Client: My target is the S4 domain-containing protein YaaA from Streptococcus: MDYKLFDDYITLQSLLKDQGIIQTGGAVKQFLAQHTVLLNGTEENRRGKKLYRGDVIEIPGINTSISISSPSVDEMKEYQKDLIEKERLAKKIKELNKENKKQKTAIRFPGT

My starting design is an antibody Fv: VH: EVTLKESGPALVKPTQTLTLTCTFSGFSMSDATAVVGWIRQPPGKALEWLANIWGLDIKHYNPSLKNRLTISKDTSKNQVVLTMTNMDPVDTATYYCARFKFGAFDVWGQGTMVTVSS VL: DIQMTQSPSSLSASVGDRVTITCLASEDIGRGLAWYQQKPGKAPKLLIYALNSLQSGVPSRFSGSGSGTDYTLTISSLQPEDFATYYCQQAKQLPATFGGGTKVEIK

In silico complex, binder last:
């Protein structure tokens, strides 16, 4: 499995949720108590552990390995475009709310 | 089927540099999670870990061997290379390459005996 | 570095015996433990990884257990092919370190 990291880091907890490894909504703490998790070949059990590009996560009990990789130039460009559009939309909604006009439409976000 | 095989000299003189090549099949270092390591065993003695290299080119070395070790890979050839400088008779051992997965070495090469003497 | 101390250094047992081999870690290694079997002139063979996970093709008479600093390999019914030297290895932190070995001899 491969996780493309666009931000500075992702926590172990957030990675497990993002990858769907925690399927039942059970506590991340319980999963880490019941399963061996390896970070770069050594045991890690801290859910708040920051993970960076180049890290490898292994979970023997579910036969899973996850590499944390850099996005491509094109992927980063698309990510930046989506962020800019989200900021534009949020600023536009804030300006409309400031004018005390009632807004009956749902807030739209880029990427859909 | 995963296999690994070590190659290199059987005899090395003191102070020389040892170069060992691990040639493997059944997996690729293009897989970012793939790991190959080197372990040695002096005759009649315990195992000693030397170095690991990941497909992402992450490298880890046994700090007891300080700056004597260099590990590298050639992904297209399915090869991992270990160099060890300033060889001494105490470095006489069987040298293994092995795949590292889930915190353990799950598949080993047959090993190659390296003797360091005048 | 985490030191791994194995005991006993050697033992003799009969076919069918229950055999236990102990590994003591110098500090807590959690679930980061593996066990290997090595026969004379051969490479080590992985038996158990991640404390108690049985490697594919390894007979179910082998099992691993333990926690904290105290770990055990158990052979529930010793077979003639089980005479060998056994090693533990920790994967809690680098450097990876091995125990000194336990030689099992069949009577």
């Amino acid at each position: 499995m491969d996780y493309k990291l666009f931000d500075d880091y992702i926590t172990l907890q957030s990675l497990l949720k993002d990858q769907g490894i925690i399927q039942t909504g059970g506590a991340v703490k319980q999963f880490l108590a019941q399963h061996t998790v390896l970070l770069n070949g050594t045991e890690e059990n801290r859910r708040g552990k920051k993970l960076y590009r180049g890290d490898v996560i292994e979970i023997p009990g579910i036969n899973t390995s996850i590499s944390i990789s850099s996005p491509s130039v094109d992927e980063m460009k698309e990510y930046q475009k989506d962020l800019i559009e989200k900021e534009r939309l949020a600023k536009k909604i804030k300006e409309l709310n400031k004018e005390n006009k009632k807004q009956k439409t749902a807030i739209r976000f880029p990427g859909t | 089927e995963v296999t690994l095989k070590e190659s290199g000299p059987a005899l090395v003189k003191p102070t020389q540099t040892l170069t060992l090549t691990c040639t493997f099949s059944g997996f690729s270092m293009s897989d970012a999670t793939a790991v190959v390591g080197w372990i040695r065993q002096p005759p009649g003695k315990a195992l000693e870990w030397l170095a690991n290299i990941w497909g992402l080119d992450i490298k880890h070395y046994n700090p007891s061997l300080k700056n004597r070790l260099t590990i590298s890979k050639d992904t297209s050839k399915n090869q991992v290379v270990l160099t060890m400088t300033n060889m001494d008779p105490v470095d006489t051992a069987t040298y293994y390459c092995a795949r590292f997965k889930f915190g353990a070495f799950d598949v080993w090469g047959q090993g190659t005996m390296v003797t360091v003497s005048s | 570095d985490i030191q791994m101390t194995q005991s006993p250094s050697s033992l003799s047992a009969s076919v069918g015996d229950r055999v236990t081999i102990t590994c003591l870690a110098s500090e807590d290694i959690g679930r980061g433990l593996a066990w290997y079997q090595q026969k004379p002139g051969k490479a080590p063979k992985l038996l158990i990884y991640a404390l108690n996970s049985l490697q594919s093709g390894v007979p179910s008479r082998f099992s691993g257990s333990g926690s904290g600093t105290d770990y055990t390999l158990t052979i529930s019914s010793l077979q003639p092919e089980d005479f060998a030297t056994y090693y533990c290895q920790q994967a809690k932190q680098l450097p990876a370190t091995f125990g000194g070995g336990t030689k099992v001899e069949i009577k």

How does it sit?

Consultant: H: marks the heavy chain and L: the light, each numbered sequentially; target residues have no prefix. H:T33 rests on strand residues V56, S65 and S67, while H:W54 and H:L56 cover N40, V56 and G54. CDR-H3 meets G41 and the area around E58. The light chain touches T36, T42 and P60 and hydrogen-bonds to loop residue E43. All structures and binding changes here are computed predictions, not laboratory measurements.

Client: In CDR-H3, H:F102 lies against E58, P60 and N63, with its backbone hydrogen-bonded to E58. Which binds more strongly, H:F102H or the start?

Consultant: The start is predicted to, so it remains the running best. The mutant cannot be placed reliably, leaving its contacts unknown. Histidine is smaller and more polar, and may cover P60 less well.

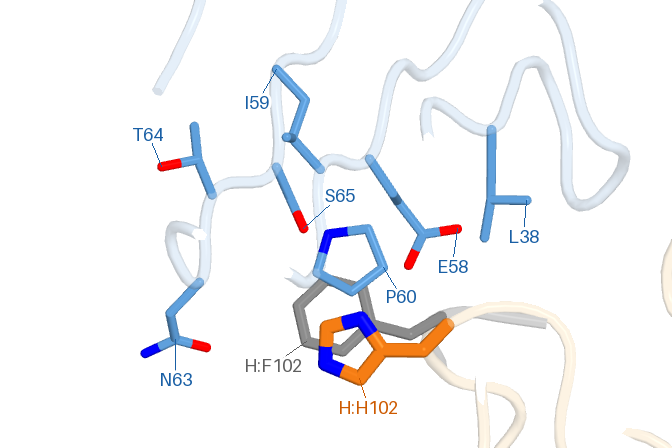
H:F102H is overlaid on the starting pose near E58, P60 and N63, with the old side chain gray, the new orange and the target blue. Dashes in these pictures mark polar contacts in a single prediction; the text follows the consensus of the predictions, so the two can differ.

Client: H:I58, in CDR-H2, only grazes N40 and G54. Does H:I58R help, hurt or make no difference?

Consultant: It helps predicted binding greatly and joins the running best. Arginine lies against N40, hydrogen-bonds to it and to the G54 backbone, and forms a salt bridge with D55. A long, positive side chain seems to suit this polar, acidic patch.

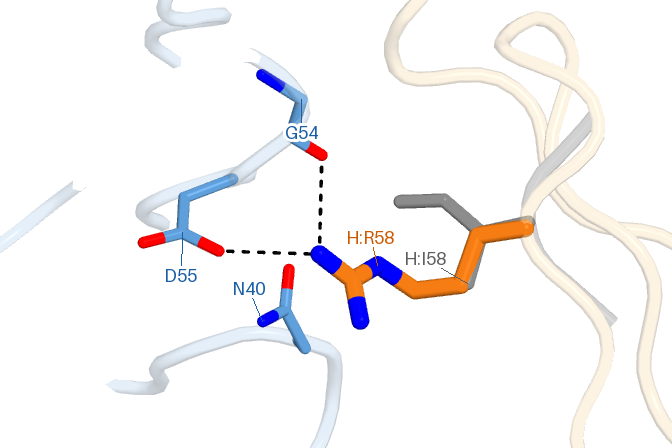
H:I58R is shown with N40, G54 and D55.

Client: L:A91, in CDR-L3, shares a backbone-to-backbone hydrogen bond with E43. Is L:A91Y deleterious?

Consultant: Yes, it is predicted to be, so alanine stays. Tyrosine reaches L38 and L:K92 meets E43, but position 91 and L:G32 lose their bonds to E43, and packing on T36 recedes. The ring probably pushes the light-chain loops out of position.

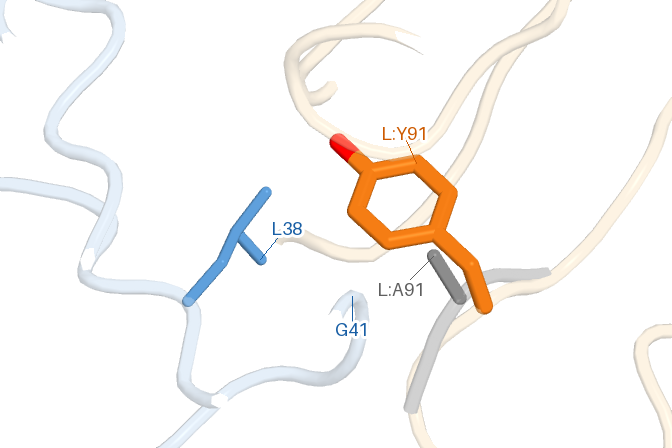
L:A91Y is shown with L38 and G41.

Client: H:F100, in CDR-H3, rests on G41. Is binding lost with H:F100R?

Consultant: Yes, modelled binding declines, so phenylalanine stays. Arginine hydrogen-bonds to the G41 backbone, the E43 backbone bond shifts from L:A91 to L:K92, and L:R31 and L:A50 stop packing against T36. A flat ring may fit better over glycine, which has no side chain.

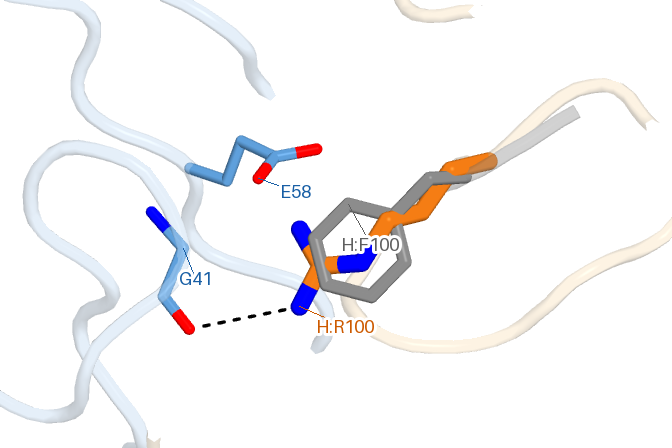
H:F100R is shown with G41 and E58.

Client: H:L56, in CDR-H2, sits against G54. How does H:L56N rank against the running best?

Consultant: The mutant is predicted to bind more strongly and becomes the running best. Asparagine hydrogen-bonds to the G54 backbone, which plausibly prefers a polar partner. The wider interface shifts too: contacts appear with I59 and I66, L:K92 bonds to E43, and L:R31 releases T36 and E43. The local bond may therefore be only part of the reason.

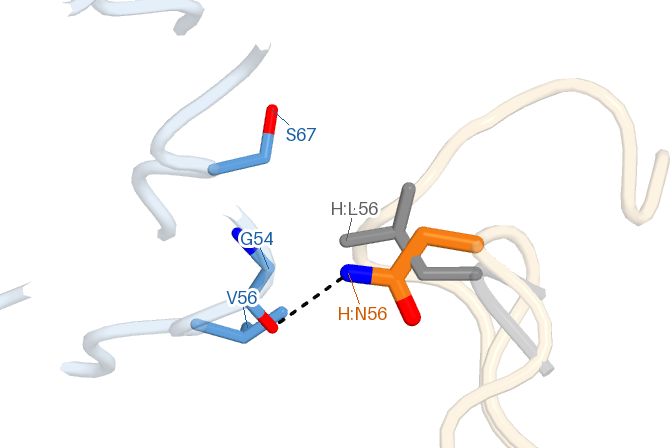
H:L56N is shown with G54, V56 and S67.

Client: H:W54, in the same loop, covers N40 and V56. How would you rate H:W54K?

Consultant: It hurts predicted binding severely, so tryptophan stays. No dependable arrangement of the complex emerges. Presumably a thin, charged chain cannot replace a broad ring over the nonpolar V56.

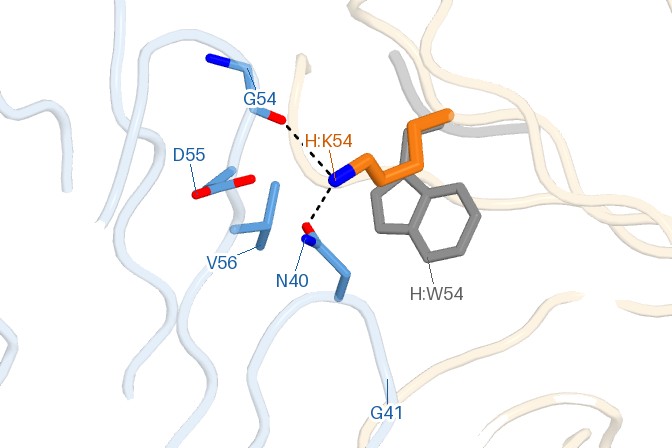
H:W54K is shown with N40, D55 and V56.

Client: L:A96, in CDR-L3, has no consistent contact with the target. Is L:A96L deleterious?

Consultant: No, it is computed to be advantageous and is carried forward. Leucine merely brushes T42, but H:H60 now meets N40 and L:R31 regains T36, while the I59 and I66 contacts and the L:K92 bond disappear. The extra bulk may settle neighboring loops, since its own contact explains little.

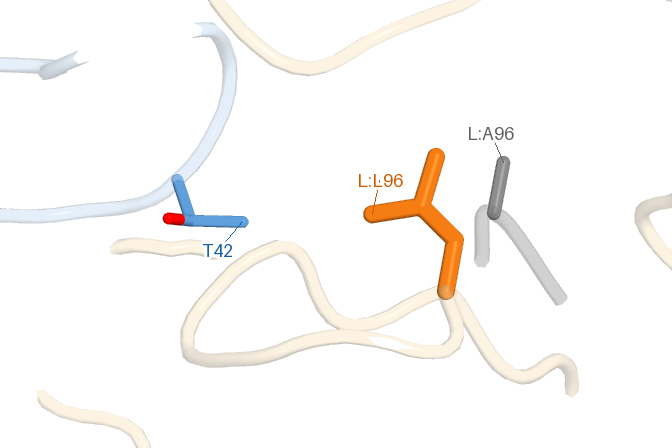
L:A96L is shown with T42.

Client: H:T33, in CDR-H1, touches V56, S65 and S67. Is binding lost with H:T33M?

Consultant: No, it is preserved in the prediction, and the running best keeps threonine. Methionine holds the same contacts and adds I66. This strand surface seems to accept a longer side chain without rewarding it.

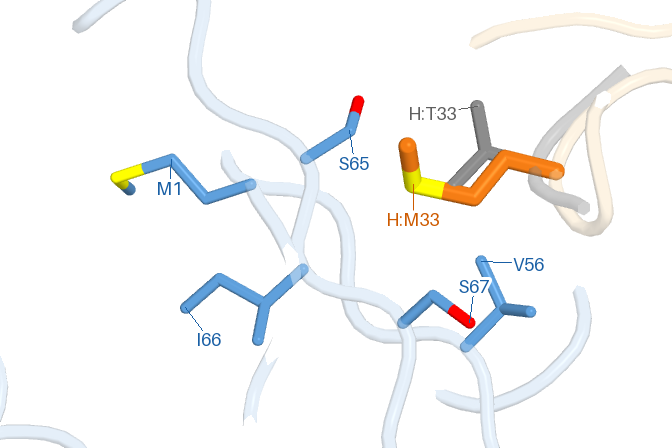
H:T33M is shown with V56, S65, I66 and S67.

Client: L:A50, in CDR-L2, lies against T36 and P60. Which binds more strongly, L:A50Y or the running best?

Consultant: The running best is expected to, so alanine stays. Tyrosine keeps both contacts and hydrogen-bonds to T36, including its backbone. However, L:R31 loses T36 and L:G32 loses its bond to E43, suggesting that the ring displaces useful neighbors.

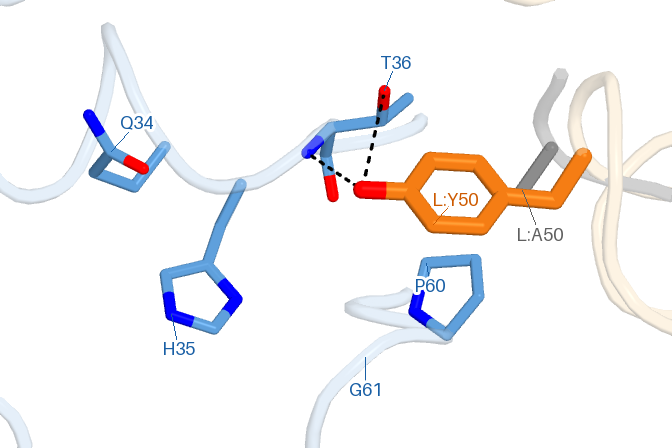
L:A50Y is shown with H35, T36 and P60 of the target.

Client: H:R58 bonds to N40, G54 and D55. Is H:R58K helpful, harmful or neutral?

Consultant: Neutral, by prediction, so arginine stays. Lysine rests on N40 without the hydrogen bonds or salt bridge. Those particular bonds thus seem dispensable, and the advantage over isoleucine may come from reach and positive charge near D55.

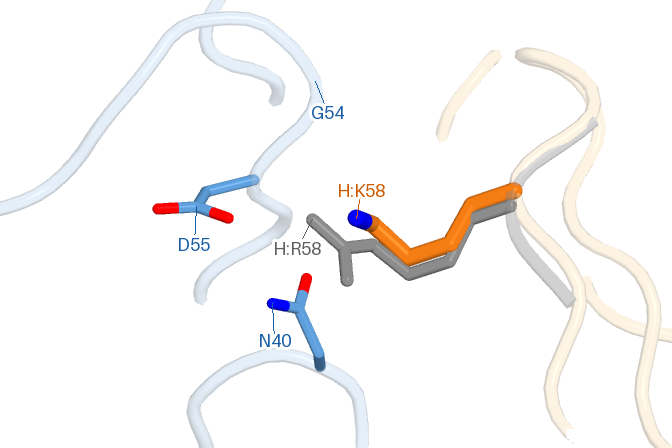
H:R58K is shown with N40, G54 and D55.

Client: L:R31, in CDR-L1, touches and hydrogen-bonds to T36, and its backbone bonds to E43. Is L:R31K deleterious?

Consultant: No, it is modelled as neutral and is not adopted. Lysine keeps the T36 packing and the E43 bond, trading the T36 hydrogen bond for one to the backbone of helix residue A33. Either long, positive residue can apparently find a partner here.

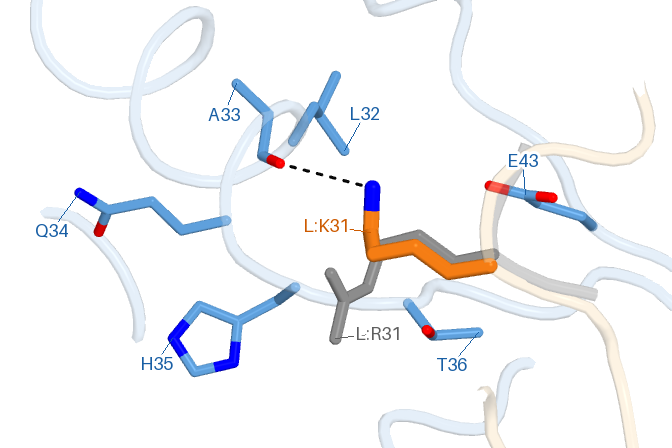
L:R31K is shown with A33, T36 and E43.

Client: Its neighbor L:G32 also bonds to E43 through its backbone. Is binding lost with L:G32K?

Consultant: Yes, predicted binding declines sharply, so glycine stays. Lysine presses against T36, L38 and E43, but positions 31 and 32 lose their backbone bonds to E43. L:R31 also loses packing on T36, as does framework residue L:Y49 on P60. Glycine probably allows a close approach that matters more than an opposite charge beside E43.

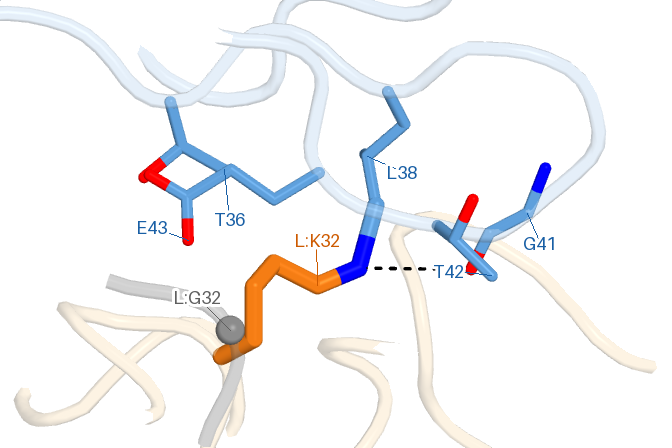
L:G32K is shown with T36, L38 and E43.

Client: L:I29, also in CDR-L1, just skims E43. How does L:I29Y rank against the running best?

Consultant: They look equivalent in predicted binding, so isoleucine stays. Tyrosine makes no lasting target contact, and the L:G32 bond to E43 disappears. Losing that bond alone therefore seems insufficient to explain the setbacks in other mutants.

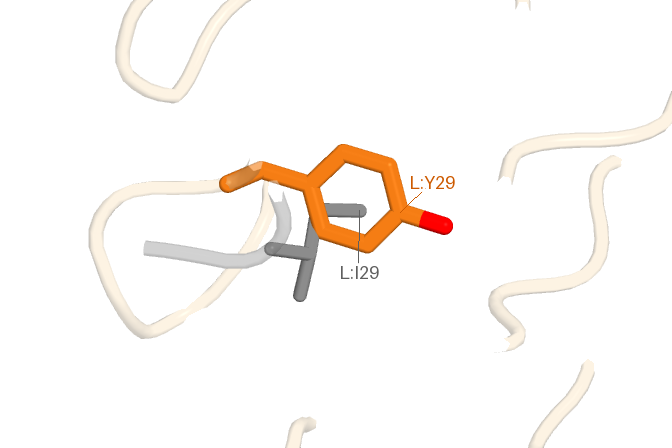
L:I29Y is shown with no target residue close enough to draw.

Client: Returning to H:W54, over N40 and V56, does H:W54Q help, hurt or change nothing?

Consultant: It hurts computed binding, and tryptophan stays. Glutamine only grazes N40, G54 and V56, and H:H60 comes away from N40. Together with the lysine mutant, this suggests the site needs a broad, largely nonpolar surface.

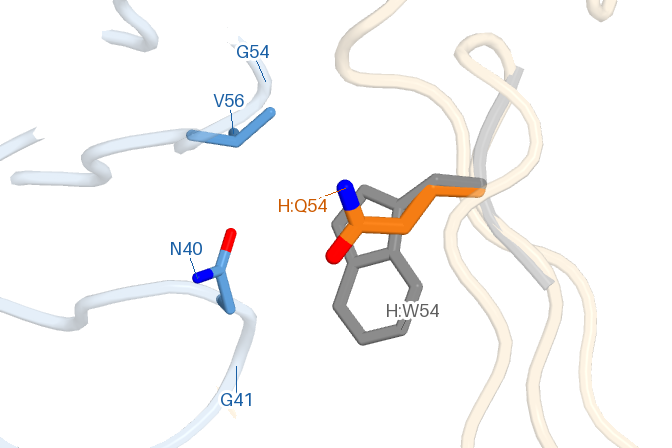
H:W54Q is shown with N40, G54 and V56.

Client: L:L96 lightly touches T42. Is L:L96Y deleterious?

Consultant: No, the prediction is neutral, so leucine stays. Tyrosine lies on G41 and hydrogen-bonds to its backbone. Since leucine beats alanine and tyrosine matches leucine, filling this space probably matters more than the exact contact.

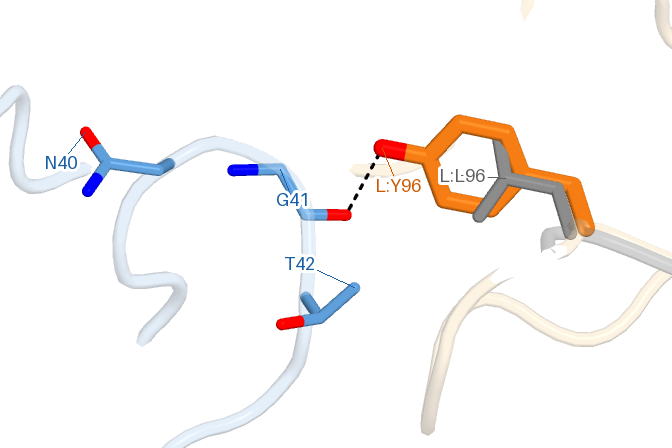
L:L96Y is shown with N40, G41 and T42.

Client: L:L94, in CDR-L3, leans on T42. Is binding lost with L:L94T?

Consultant: No, it is expected to be preserved, and the running best is unchanged. Threonine hardly reaches T42, which suggests that close packing here contributes little.

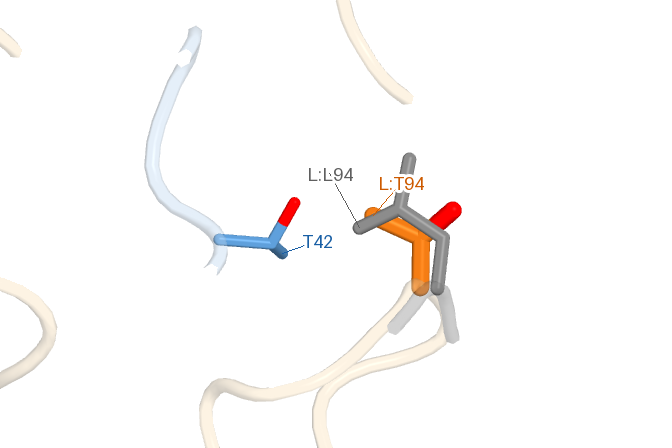
L:L94T is shown with T42.

Client: Which design is best overall?

Consultant: The one carrying H:I58R, H:L56N and L:A96L. It is predicted to bind far better than the start, with a confidently modelled interface. Its sequence is: VH: EVTLKESGPALVKPTQTLTLTCTFSGFSMSDATAVVGWIRQPPGKALEWLANIWGNDRKHYNPSLKNRLTISKDTSKNQVVLTMTNMDPVDTATYYCARFKFGAFDVWGQGTMVTVSS VL: DIQMTQSPSSLSASVGDRVTITCLASEDIGRGLAWYQQKPGKAPKLLIYALNSLQSGVPSRFSGSGSGTDYTLTISSLQPEDFATYYCQQAKQLPLTFGGGTKVEIK

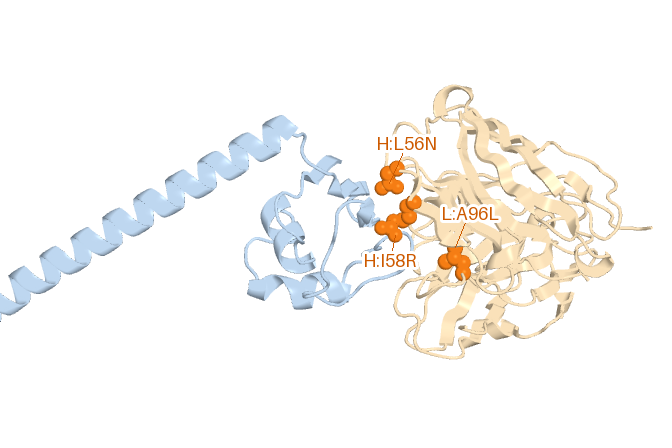
The whole final complex is shown with the target pale blue, the binder pale orange and side chains that differ from the start as orange spheres.

Client: What does this target want from a binder?

Consultant: The predictions favor aromatic rings at the heart of the heavy-chain interface: H:W54 over N40 and V56, H:F100 on G41, and H:F102 against E58, P60 and N63. Beside them, they favor a long, positive residue at H:58 near D55 and a hydrogen-bonding one at H:56 for the G54 backbone. In the light chain, they favor leucine or tyrosine at L:96, with small residues at L:32, L:50 and L:91 where the loops approach T36 and E43.

H:33, L:29, L:31 and L:94 each tolerate the substitution tried. The predictions argue against polar or charged replacements for those heavy-chain rings, and against bulk at the small light-chain positions, even when it brings new contacts.